Mutating an antibody Fv against an HTH hxlR-type protein

The target is an HTH hxlR-type domain-containing protein from Enterococcaceae, possibly a single domain of it: METKKINYTLCPKFEKAFSILGKKWNGLIIDVLLEEHGQRFVELSKTIPMLSDRVLAERLKELEEEQIVKKEEHLYVLTDKGVALQESFASVKRWSEEWCDAKEA

The starting Fv, numbered sequentially along each chain, is: VH: EVKLVESGGGLVQPGGSLKLSCATSGFEFGIYWMYWVRQNSEKRLEWVAFIAKGGKSKFYADIVKGRFTISRDNAKNTLYLQMSRLKSEDTAMYYCTRHTVLPVSPGLATSVLGDWGQGTLVTVSA VL: DIQMTQTTSSLSASLGDRVTISCRASQDISNKLNWYQQKPDGTVKLLIFYASNLQSGVPSRFSGSGSGTDYSLTISNLEQEDIATYFCQQSDTFRFTFGGGTKLEIL

Folding the sequences together gives this model.
Amino acid sequence: METKKINYTLCPKFEKAFSILGKKWNGLIIDVLLEEHGQRFVELSKTIPMLSDRVLAERLKELEEEQIVKKEEHLYVLTDKGVALQESFASVKRWSEEWCDAKEA
Amino acid sequence: EVKLVESGGGLVQPGGSLKLSCATSGFEFGIYWMYWVRQNSEKRLEWVAFIAKGGKSKFYADIVKGRFTISRDNAKNTLYLQMSRLKSEDTAMYYCTRHTVLPVSPGLATSVLGDWGQGTLVTVSA
Amino acid sequence: DIQMTQTTSSLSASLGDRVTISCRASQDISNKLNWYQQKPDGTVKLLIFYASNLQSGVPSRFSGSGSGTDYSLTISNLEQEDIATYFCQQSDTFRFTFGGGTKLEIL
Repeated sequence: METKKINYTLCPKFEKAFSILGKKWNGLIIDVLLEEHGQRFVELSKTIPMLSDRVLAERLKELEEEQIVKKEEHLYVLTDKGVALQESFASVKRWSEEWCDAKEA
Repeated sequence: EVKLVESGGGLVQPGGSLKLSCATSGFEFGIYWMYWVRQNSEKRLEWVAFIAKGGKSKFYADIVKGRFTISRDNAKNTLYLQMSRLKSEDTAMYYCTRHTVLPVSPGLATSVLGDWGQGTLVTVSA
Repeated sequence: DIQMTQTTSSLSASLGDRVTISCRASQDISNKLNWYQQKPDGTVKLLIFYASNLQSGVPSRFSGSGSGTDYSLTISNLEQEDIATYFCQQSDTFRFTFGGGTKLEIL
């Protein structure tokens, strides 16, 4: 039996990045905060449809542990690490505008 | 080439109003946070206001809060500063600046004011 | 807000000299300290970010150092084009604050 092995070594740093960004809702939460700095929990909850408050709270805690988000006086804000994703997200958004379909409300 | 061009400065009496504009080109304006920074006659630099890319999150230095309003028009690539109830202390050169985040090392980045306009002079005197 | 202090407001030196400009923060800013150069015509550009990192296009005779609350900018082999005012600025918060500036003159 012959199996063709792919000559690809998974980059540990890239794997870590996708363990964060590839988790459902994390990208959208970050994108909302990139759009508007400083959001109350209830504002985030209203902005992302179908994201329950329980899941939102879990994801915000995880993003804080990763030092992407922090809480200041009842507002969730991005850290410098979080804001550094801006150009990457802009590139993904341009790709999505070209290649993705979405239903209009 | 990044360009930031301020306009709208001038001479105004105390209590008056003035609106500054900053026309931008050479970068994707709508994805960057923007600042107004001023330099007084003693050459001290102080931030005045900043605005997130979406245009609703606005932050002000305490000394201008309630009197100044920062805004942006992403379709026109233009930043604004509406100044009201002007005081002599507001006399300064007003700079439009672009916030950027620069990589330092793997996993570490830092904020800078990476691009500055030439400024527009506001003089408040009787 | 975090206060930034440059105790030396003016500094005179000769061509070829080494000069050092000091900056102190009112609290630990974790190396989130930038240096800007303002030429006599008013043009401002970034020189150093994160205490010691050189911005692209800035001559290697510029260097930054420090940590915690105390930081410095060093200019080696001073040249005529280095006549300017130098400002430190903290970015530990998005409410950026600047030192009072140090004006460098050539004698």

All structures and binding outcomes here are computed predictions, and none comes from an experiment.

Step 1. VH Lys53→Ser, in CDR-H2, gives a far better predicted binder than the starting design. The lysine lies against target Leu34, Glu35 and Gln86, forming a salt bridge with Glu35 and a hydrogen bond with Gln86, but it also sits near the like charge of target Lys93. Serine simply hydrogen-bonds to the Leu34 backbone. Nearby, VH Ile31 trades packing against Gln86 for a backbone hydrogen bond to it, and VH Tyr32 settles against that glutamine. The lysine may fit poorly despite its salt bridge, though the contacts do not single out a cause. This design becomes the parent, the running best on which further mutations are made.

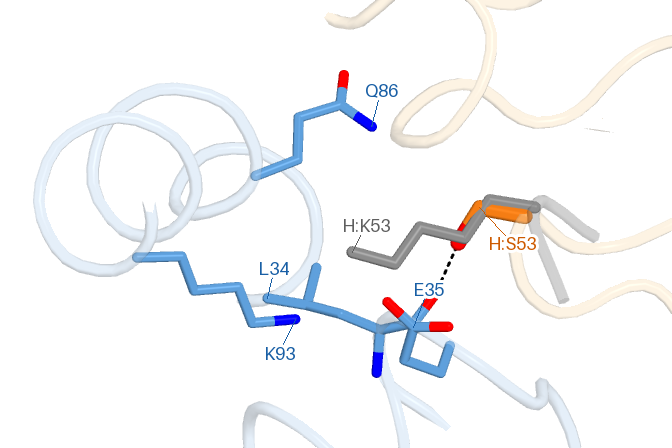
VH Lys53→Ser with target Leu34, Glu35, Gln86 and Lys93, showing the old side chain in gray, the new in orange and target residues in blue. Throughout, dashed lines are the polar contacts of just the one model drawn; a bond that most other predictions lack is treated as absent in the text.

Step 2. VH Ser57→Gly, also in CDR-H2, leaves predicted binding about the same. Serine rests against the target loop residues Glu36 and His37 and hydrogen-bonds to both. Glycine retains only the bond from its own backbone to Glu36, which suggests that the serine side chain contributes little. The parent stays.

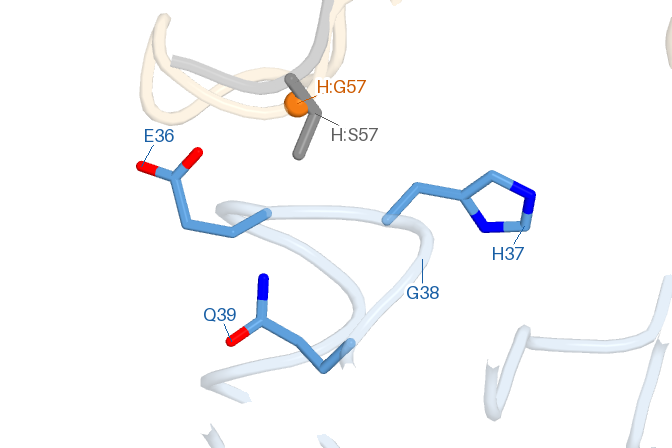
VH Ser57→Gly with target Glu36, His37, Gly38 and Gln39.

Step 3. VH Ser57→Thr is neither a better nor a poorer predicted binder. Threonine keeps the hydroxyl and reproduces serine's contacts with target Glu36 and His37. Its extra methyl group finds no new partner, and serine is retained.

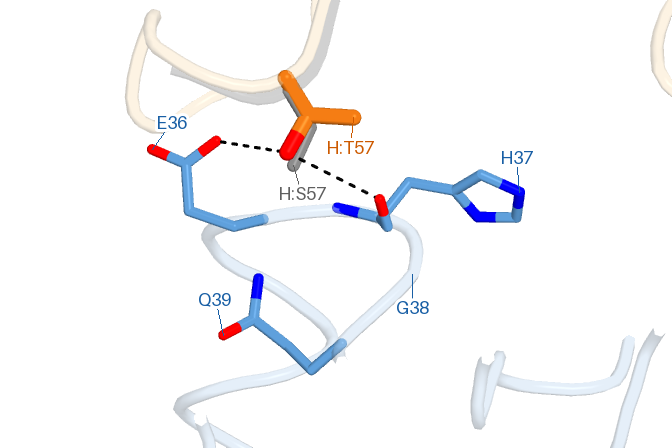
VH Ser57→Thr beside target Glu36, His37, Gly38 and Gln39.

Step 4. VH Ser111→Pro, in CDR-H3, makes little difference to predicted binding. Serine hydrogen-bonds to target Asp80, whereas proline, with no hydrogen to donate, just leans against it. Either the bond is worth little or the packing makes up for it. The mutation is not kept.

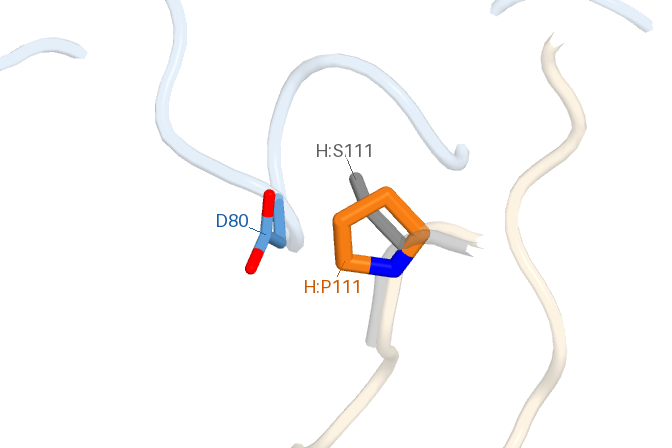
VH Ser111→Pro with target Asp80.

Step 5. VH Trp33→Tyr, in CDR-H1, is predicted to improve binding. Tryptophan hydrogen-bonds to the backbone of target Leu34 and contacts target His37 and Val83. Tyrosine preserves the hydrogen bond and the Val83 contact, but nestles against Leu34 in place of His37. A plausible reading is that the bulky indole is an awkward fit beside these helical residues. This design is the new parent, carrying VH Tyr33 and Ser53.

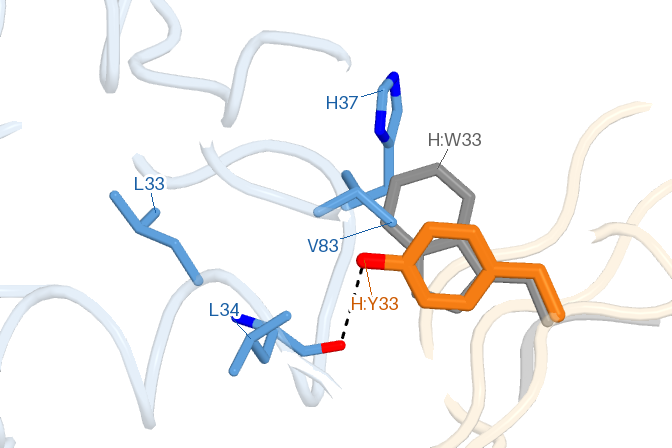
VH Trp33→Tyr among target Leu33, Leu34, His37 and Val83.

Step 6. VH Thr110→Val, in CDR-H3, yields a poorer predicted binder. Both residues only graze target Asp80. Elsewhere, VH Tyr33 loses its packing with target Leu34 and Val83, and VL Phe94 meets target His37. Valine has nearly threonine's shape but no hydroxyl, so that group may help to organize the loop; the direct contacts offer no explanation. Threonine stays.

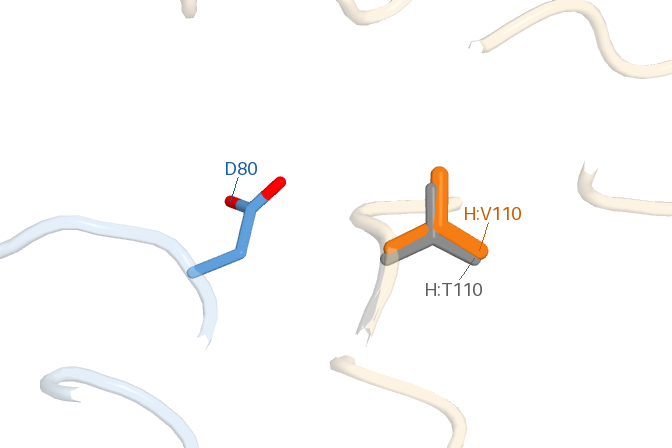
VH Thr110→Val with target Asp80.

Step 7. With VH Tyr33→Phe, predicted binding is essentially unchanged. Removing the hydroxyl costs the hydrogen bond to the target Leu34 backbone, and the packing against Leu34 goes too, leaving the ring on target Val83. Those Leu34 contacts therefore seem dispensable. The parent keeps tyrosine.

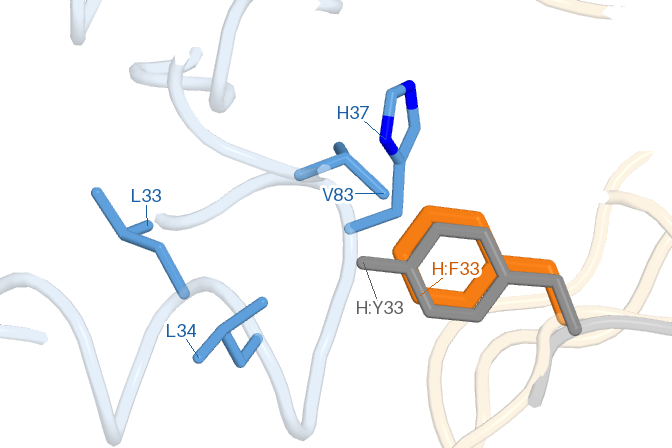
VH Tyr33→Phe among target Leu33, Leu34, His37 and Val83.

Step 8. VH Ser53→Arg is a comparable predicted binder to the parent. In place of serine's hydrogen bond to the target Leu34 backbone, arginine forms salt bridges with target Asp31 and Glu35, bonds to the Asp31 backbone and lies along Leu34 and Glu35. It also approaches target Lys93, as the original lysine does, so neither length nor positive charge alone accounts for step 1. Reaching Asp31 may offset the cost of a long cation here. Serine remains.

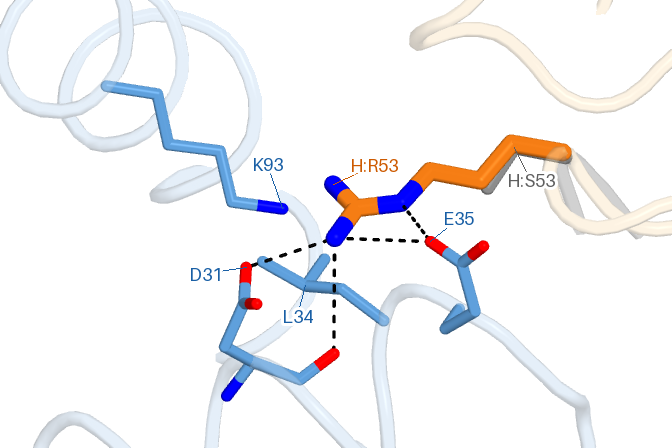
VH Ser53→Arg with target Asp31, Leu34, Glu35 and Lys93.

Step 9. VH Ser57→Tyr has no clear effect on predicted binding. The ring extends the packing from target Glu36 and His37 to Gly38 and Leu75, while of serine's hydrogen bonds only the one from its backbone to Glu36 survives. VH Ser53 gains a backbone bond to target Glu35, and VL Phe94 contacts His37. Since glycine, threonine and tyrosine all match serine, position 57 probably works through its backbone. The parent is unchanged.

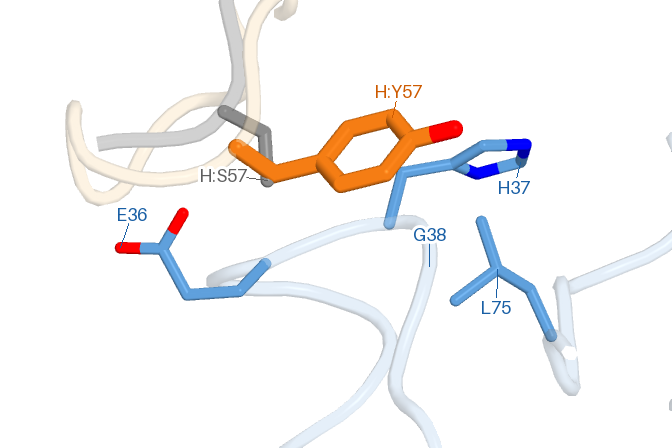
VH Ser57→Tyr with target Glu36, His37, Gly38 and Leu75.

Step 10. VH Gly55→His, in CDR-H2, is predicted to impair binding. Glycine skims target Glu35 and Glu36, and histidine skims only Glu36. As in step 6, VH Tyr33 loses its packing and VL Phe94 meets target His37. Glycine permits backbone angles that are costly for other residues, and this loop may need that freedom, although the contacts cannot show it. Glycine is retained.

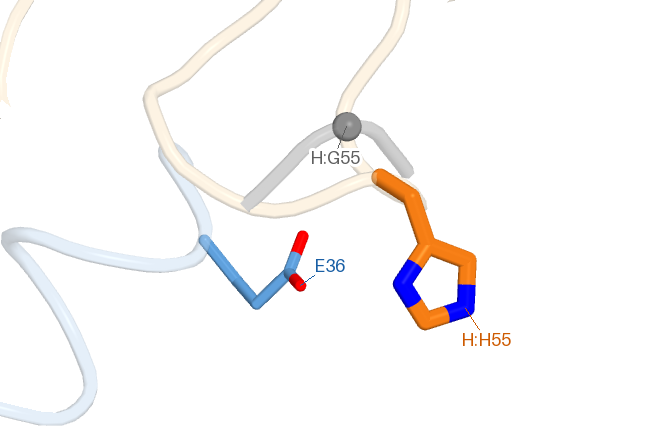
VH Gly55→His beside target Glu36.

Step 11. VH Ile31→Ser, in CDR-H1, is a much poorer predicted binder. The backbone hydrogen bond to target Gln86 persists, but isoleucine's packing against target Glu87 and Ala90 disappears. A small helical residue such as alanine leaves room for a partner's nonpolar side chain, and serine is probably too short and polar to fill it. The mutation is discarded.

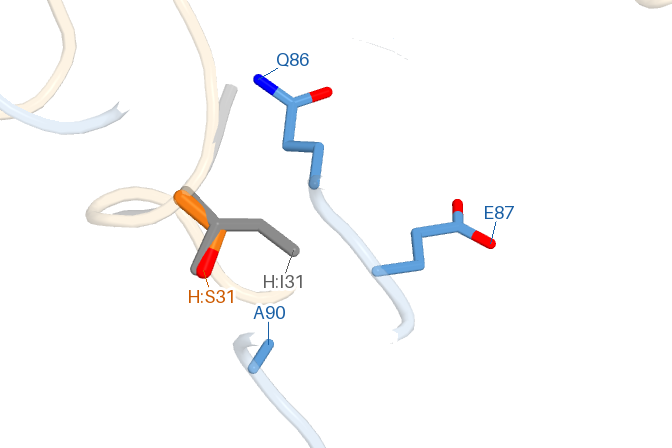
VH Ile31→Ser with target Gln86, Glu87 and Ala90.

Step 12. Predicted binding holds steady with VH Phe59→Leu, in CDR-H2. Phenylalanine rests on target His37, while leucine makes no consistent contact with the target. VL Phe94 now contacts His37 and may compensate, or the original contact may simply be minor. Phenylalanine stays.

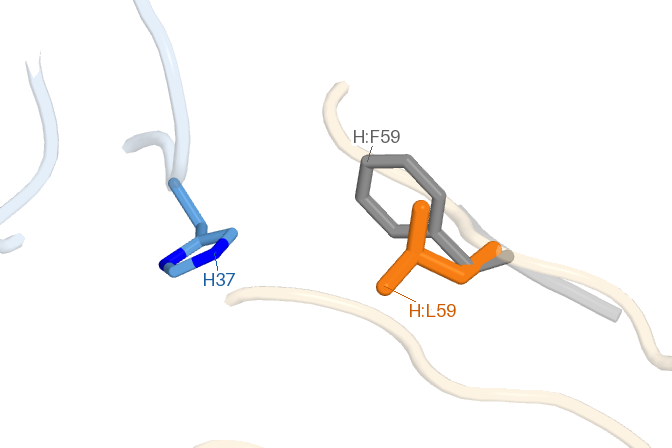
VH Phe59→Leu with target His37.

Step 13. VH Ala52→Val, in CDR-H2, is predicted to impair binding severely. Alanine fits against target Glu36 and His37, whereas valine contacts Glu35 instead. VH Tyr32, Tyr33 and Phe50 lose their packing with target Gln86, Leu34 and His37, respectively. A new bond from the VH Gly54 backbone to Glu35 and a VL Phe94 contact with His37 do not make up the difference. The branched side chain probably crowds a tight spot and displaces its neighbors, and the parent keeps alanine.

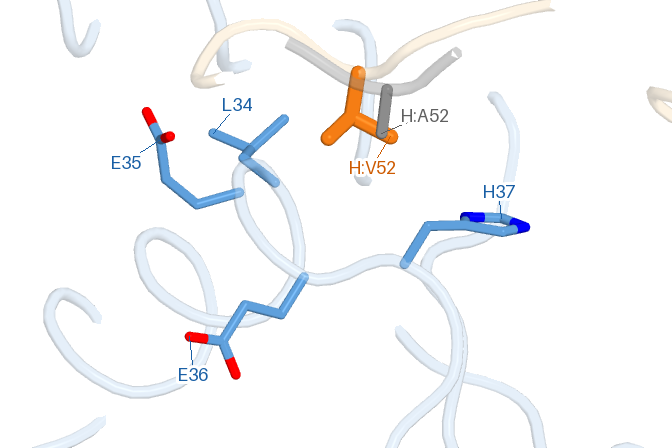
VH Ala52→Val with target Leu34, Glu35, Glu36 and His37.

Step 14. VH Glu28→Asp, in CDR-H1, is an equivalent predicted binder. Both acids form a salt bridge with target Arg94, whose long, flexible side chain can presumably accommodate the shorter partner. Glutamate is retained.

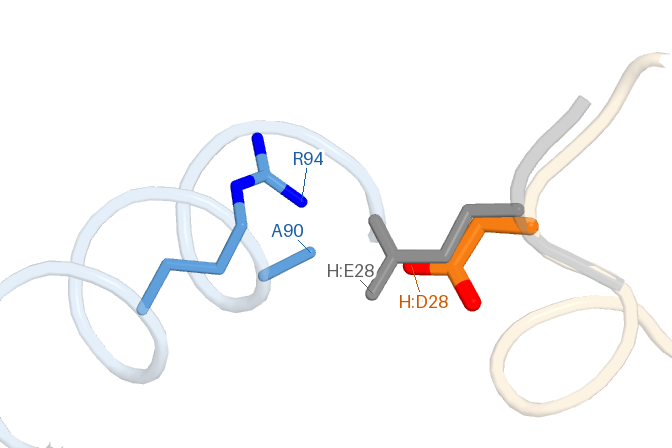
VH Glu28→Asp with target Ala90 and Arg94.

Step 15. VH His99→Phe, in CDR-H3, produces a far poorer predicted binder. Each ring makes only glancing contact with target Val83. Again VH Tyr33 loses its packing and VL Phe94 reaches target His37, but these shifts do not clearly explain so large a loss. Histidine's smaller, polar ring may support the loop from within the antibody. It stays in the parent.

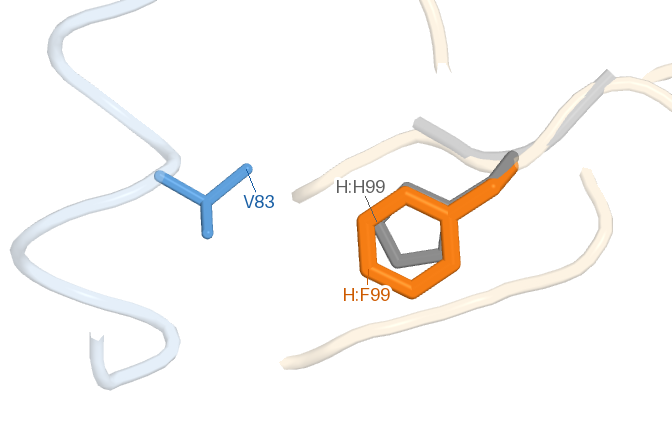
VH His99→Phe beside target Val83.

Step 16. VH Ala109→Lys, in CDR-H3, is predicted to impair binding sharply. Alanine brushes target Asp80, Lys81 and Ala84. Lysine presses against Asp80 and Ala84, yet forms no salt bridge with the aspartate. A long, charged side chain may be hard to accommodate so near the helix, even though it adds contact. The mutation is dropped.

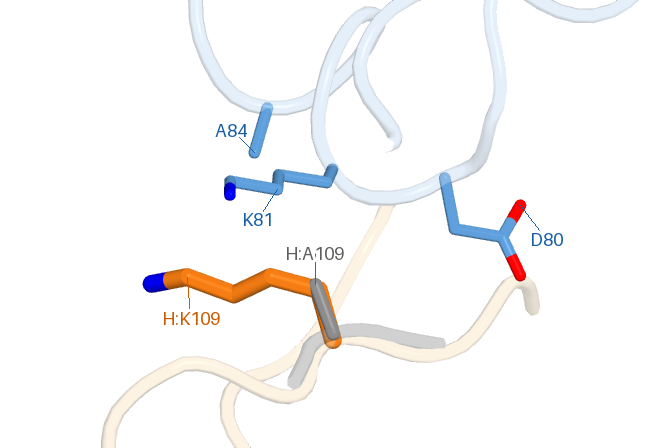
VH Ala109→Lys with target Asp80, Lys81 and Ala84.

Step 17. VH Tyr33→Asn leaves predicted binding roughly level. Asparagine gives up tyrosine's hydrogen bond and packing, and only just reaches target Leu34. Meanwhile VL Phe94 contacts target His37 and Glu72, and VL Arg95 forms a salt bridge with target Glu73, which may compensate. With phenylalanine also tolerated, the gain in step 5 seems to come more from removing tryptophan than from anything specific to tyrosine. Lost Tyr33 packing is likewise a weak explanation for other steps. The parent stands.

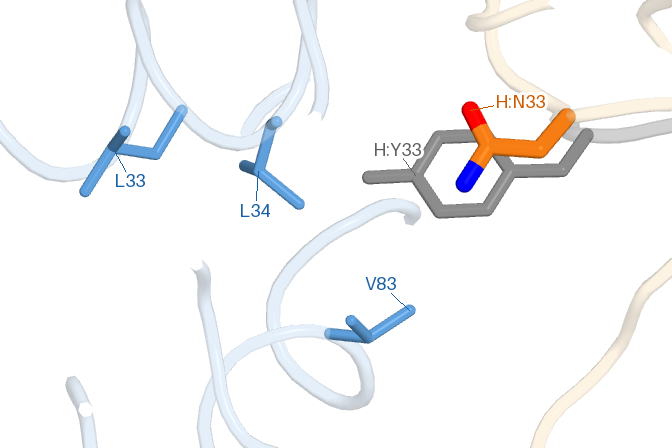
VH Tyr33→Asn with target Leu33, Leu34 and Val83.

Step 18. VH Val101→Phe, in CDR-H3, is a much poorer predicted binder. Valine sits against target Asp80, Val83 and Ala84. With phenylalanine, the complex cannot be modelled in any reliable arrangement, so there are no new contacts to compare. The ring is probably too large for the space that valine fills, and the mutation is not kept.

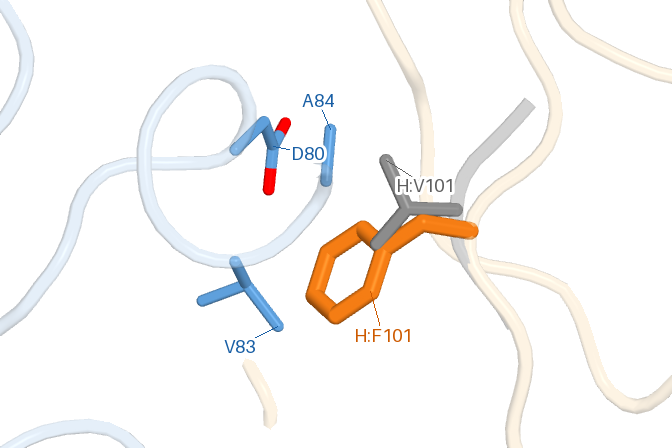
VH Val101→Phe with target Asp80, Val83 and Ala84.

The best design overall is the parent from step 5, carrying VH Lys53→Ser and VH Trp33→Tyr. It is a far better predicted binder than the starting Fv, and its interface is modelled with moderate confidence. Its sequence is: VH: EVKLVESGGGLVQPGGSLKLSCATSGFEFGIYYMYWVRQNSEKRLEWVAFIASGGKSKFYADIVKGRFTISRDNAKNTLYLQMSRLKSEDTAMYYCTRHTVLPVSPGLATSVLGDWGQGTLVTVSA VL: DIQMTQTTSSLSASLGDRVTISCRASQDISNKLNWYQQKPDGTVKLLIFYASNLQSGVPSRFSGSGSGTDYSLTISNLEQEDIATYFCQQSDTFRFTFGGGTKLEIL

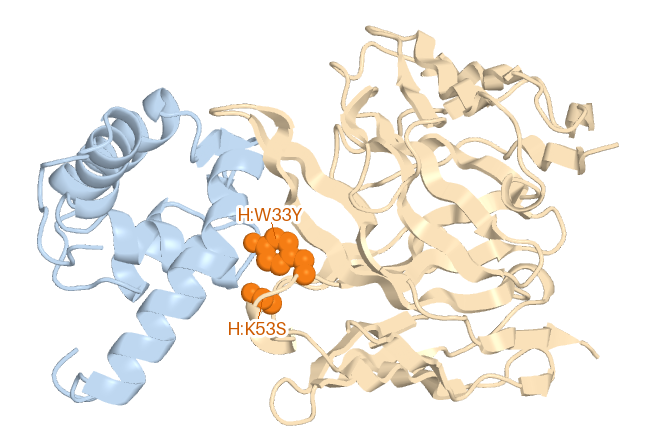
The whole final complex, with the target in pale blue, the Fv in pale orange and side chains that differ from the start as orange spheres.

The predictions favor a close fit by VH to two parts of this target. On the helical surface from target Asp80 to Arg94, they favor nonpolar side chains of moderate size: VH Ile31 against Glu87 and Ala90, and VH Val101 against Asp80, Val83 and Ala84. Either acid at VH 28 pairs with target Arg94. VH Tyr32 also hydrogen-bonds to target Glu87, though its importance is untested.

Along target Leu34 to His37, the predictions favor small residues at VH Ala52 and Gly55, in a loop whose backbone hydrogen-bonds to target Glu35 and Glu36. Serine or arginine is preferred to lysine at VH 53, and tyrosine, phenylalanine or asparagine to tryptophan at VH 33. VH positions 57, 59 and 111 tolerate the substitutions tried.

The changes to avoid, on these predictions, are a small polar residue at VH 31, added bulk at VH 52, 55, 101 or 109, and nonpolar replacements for VH His99 and Thr110, which seem to matter despite scarcely reaching the target.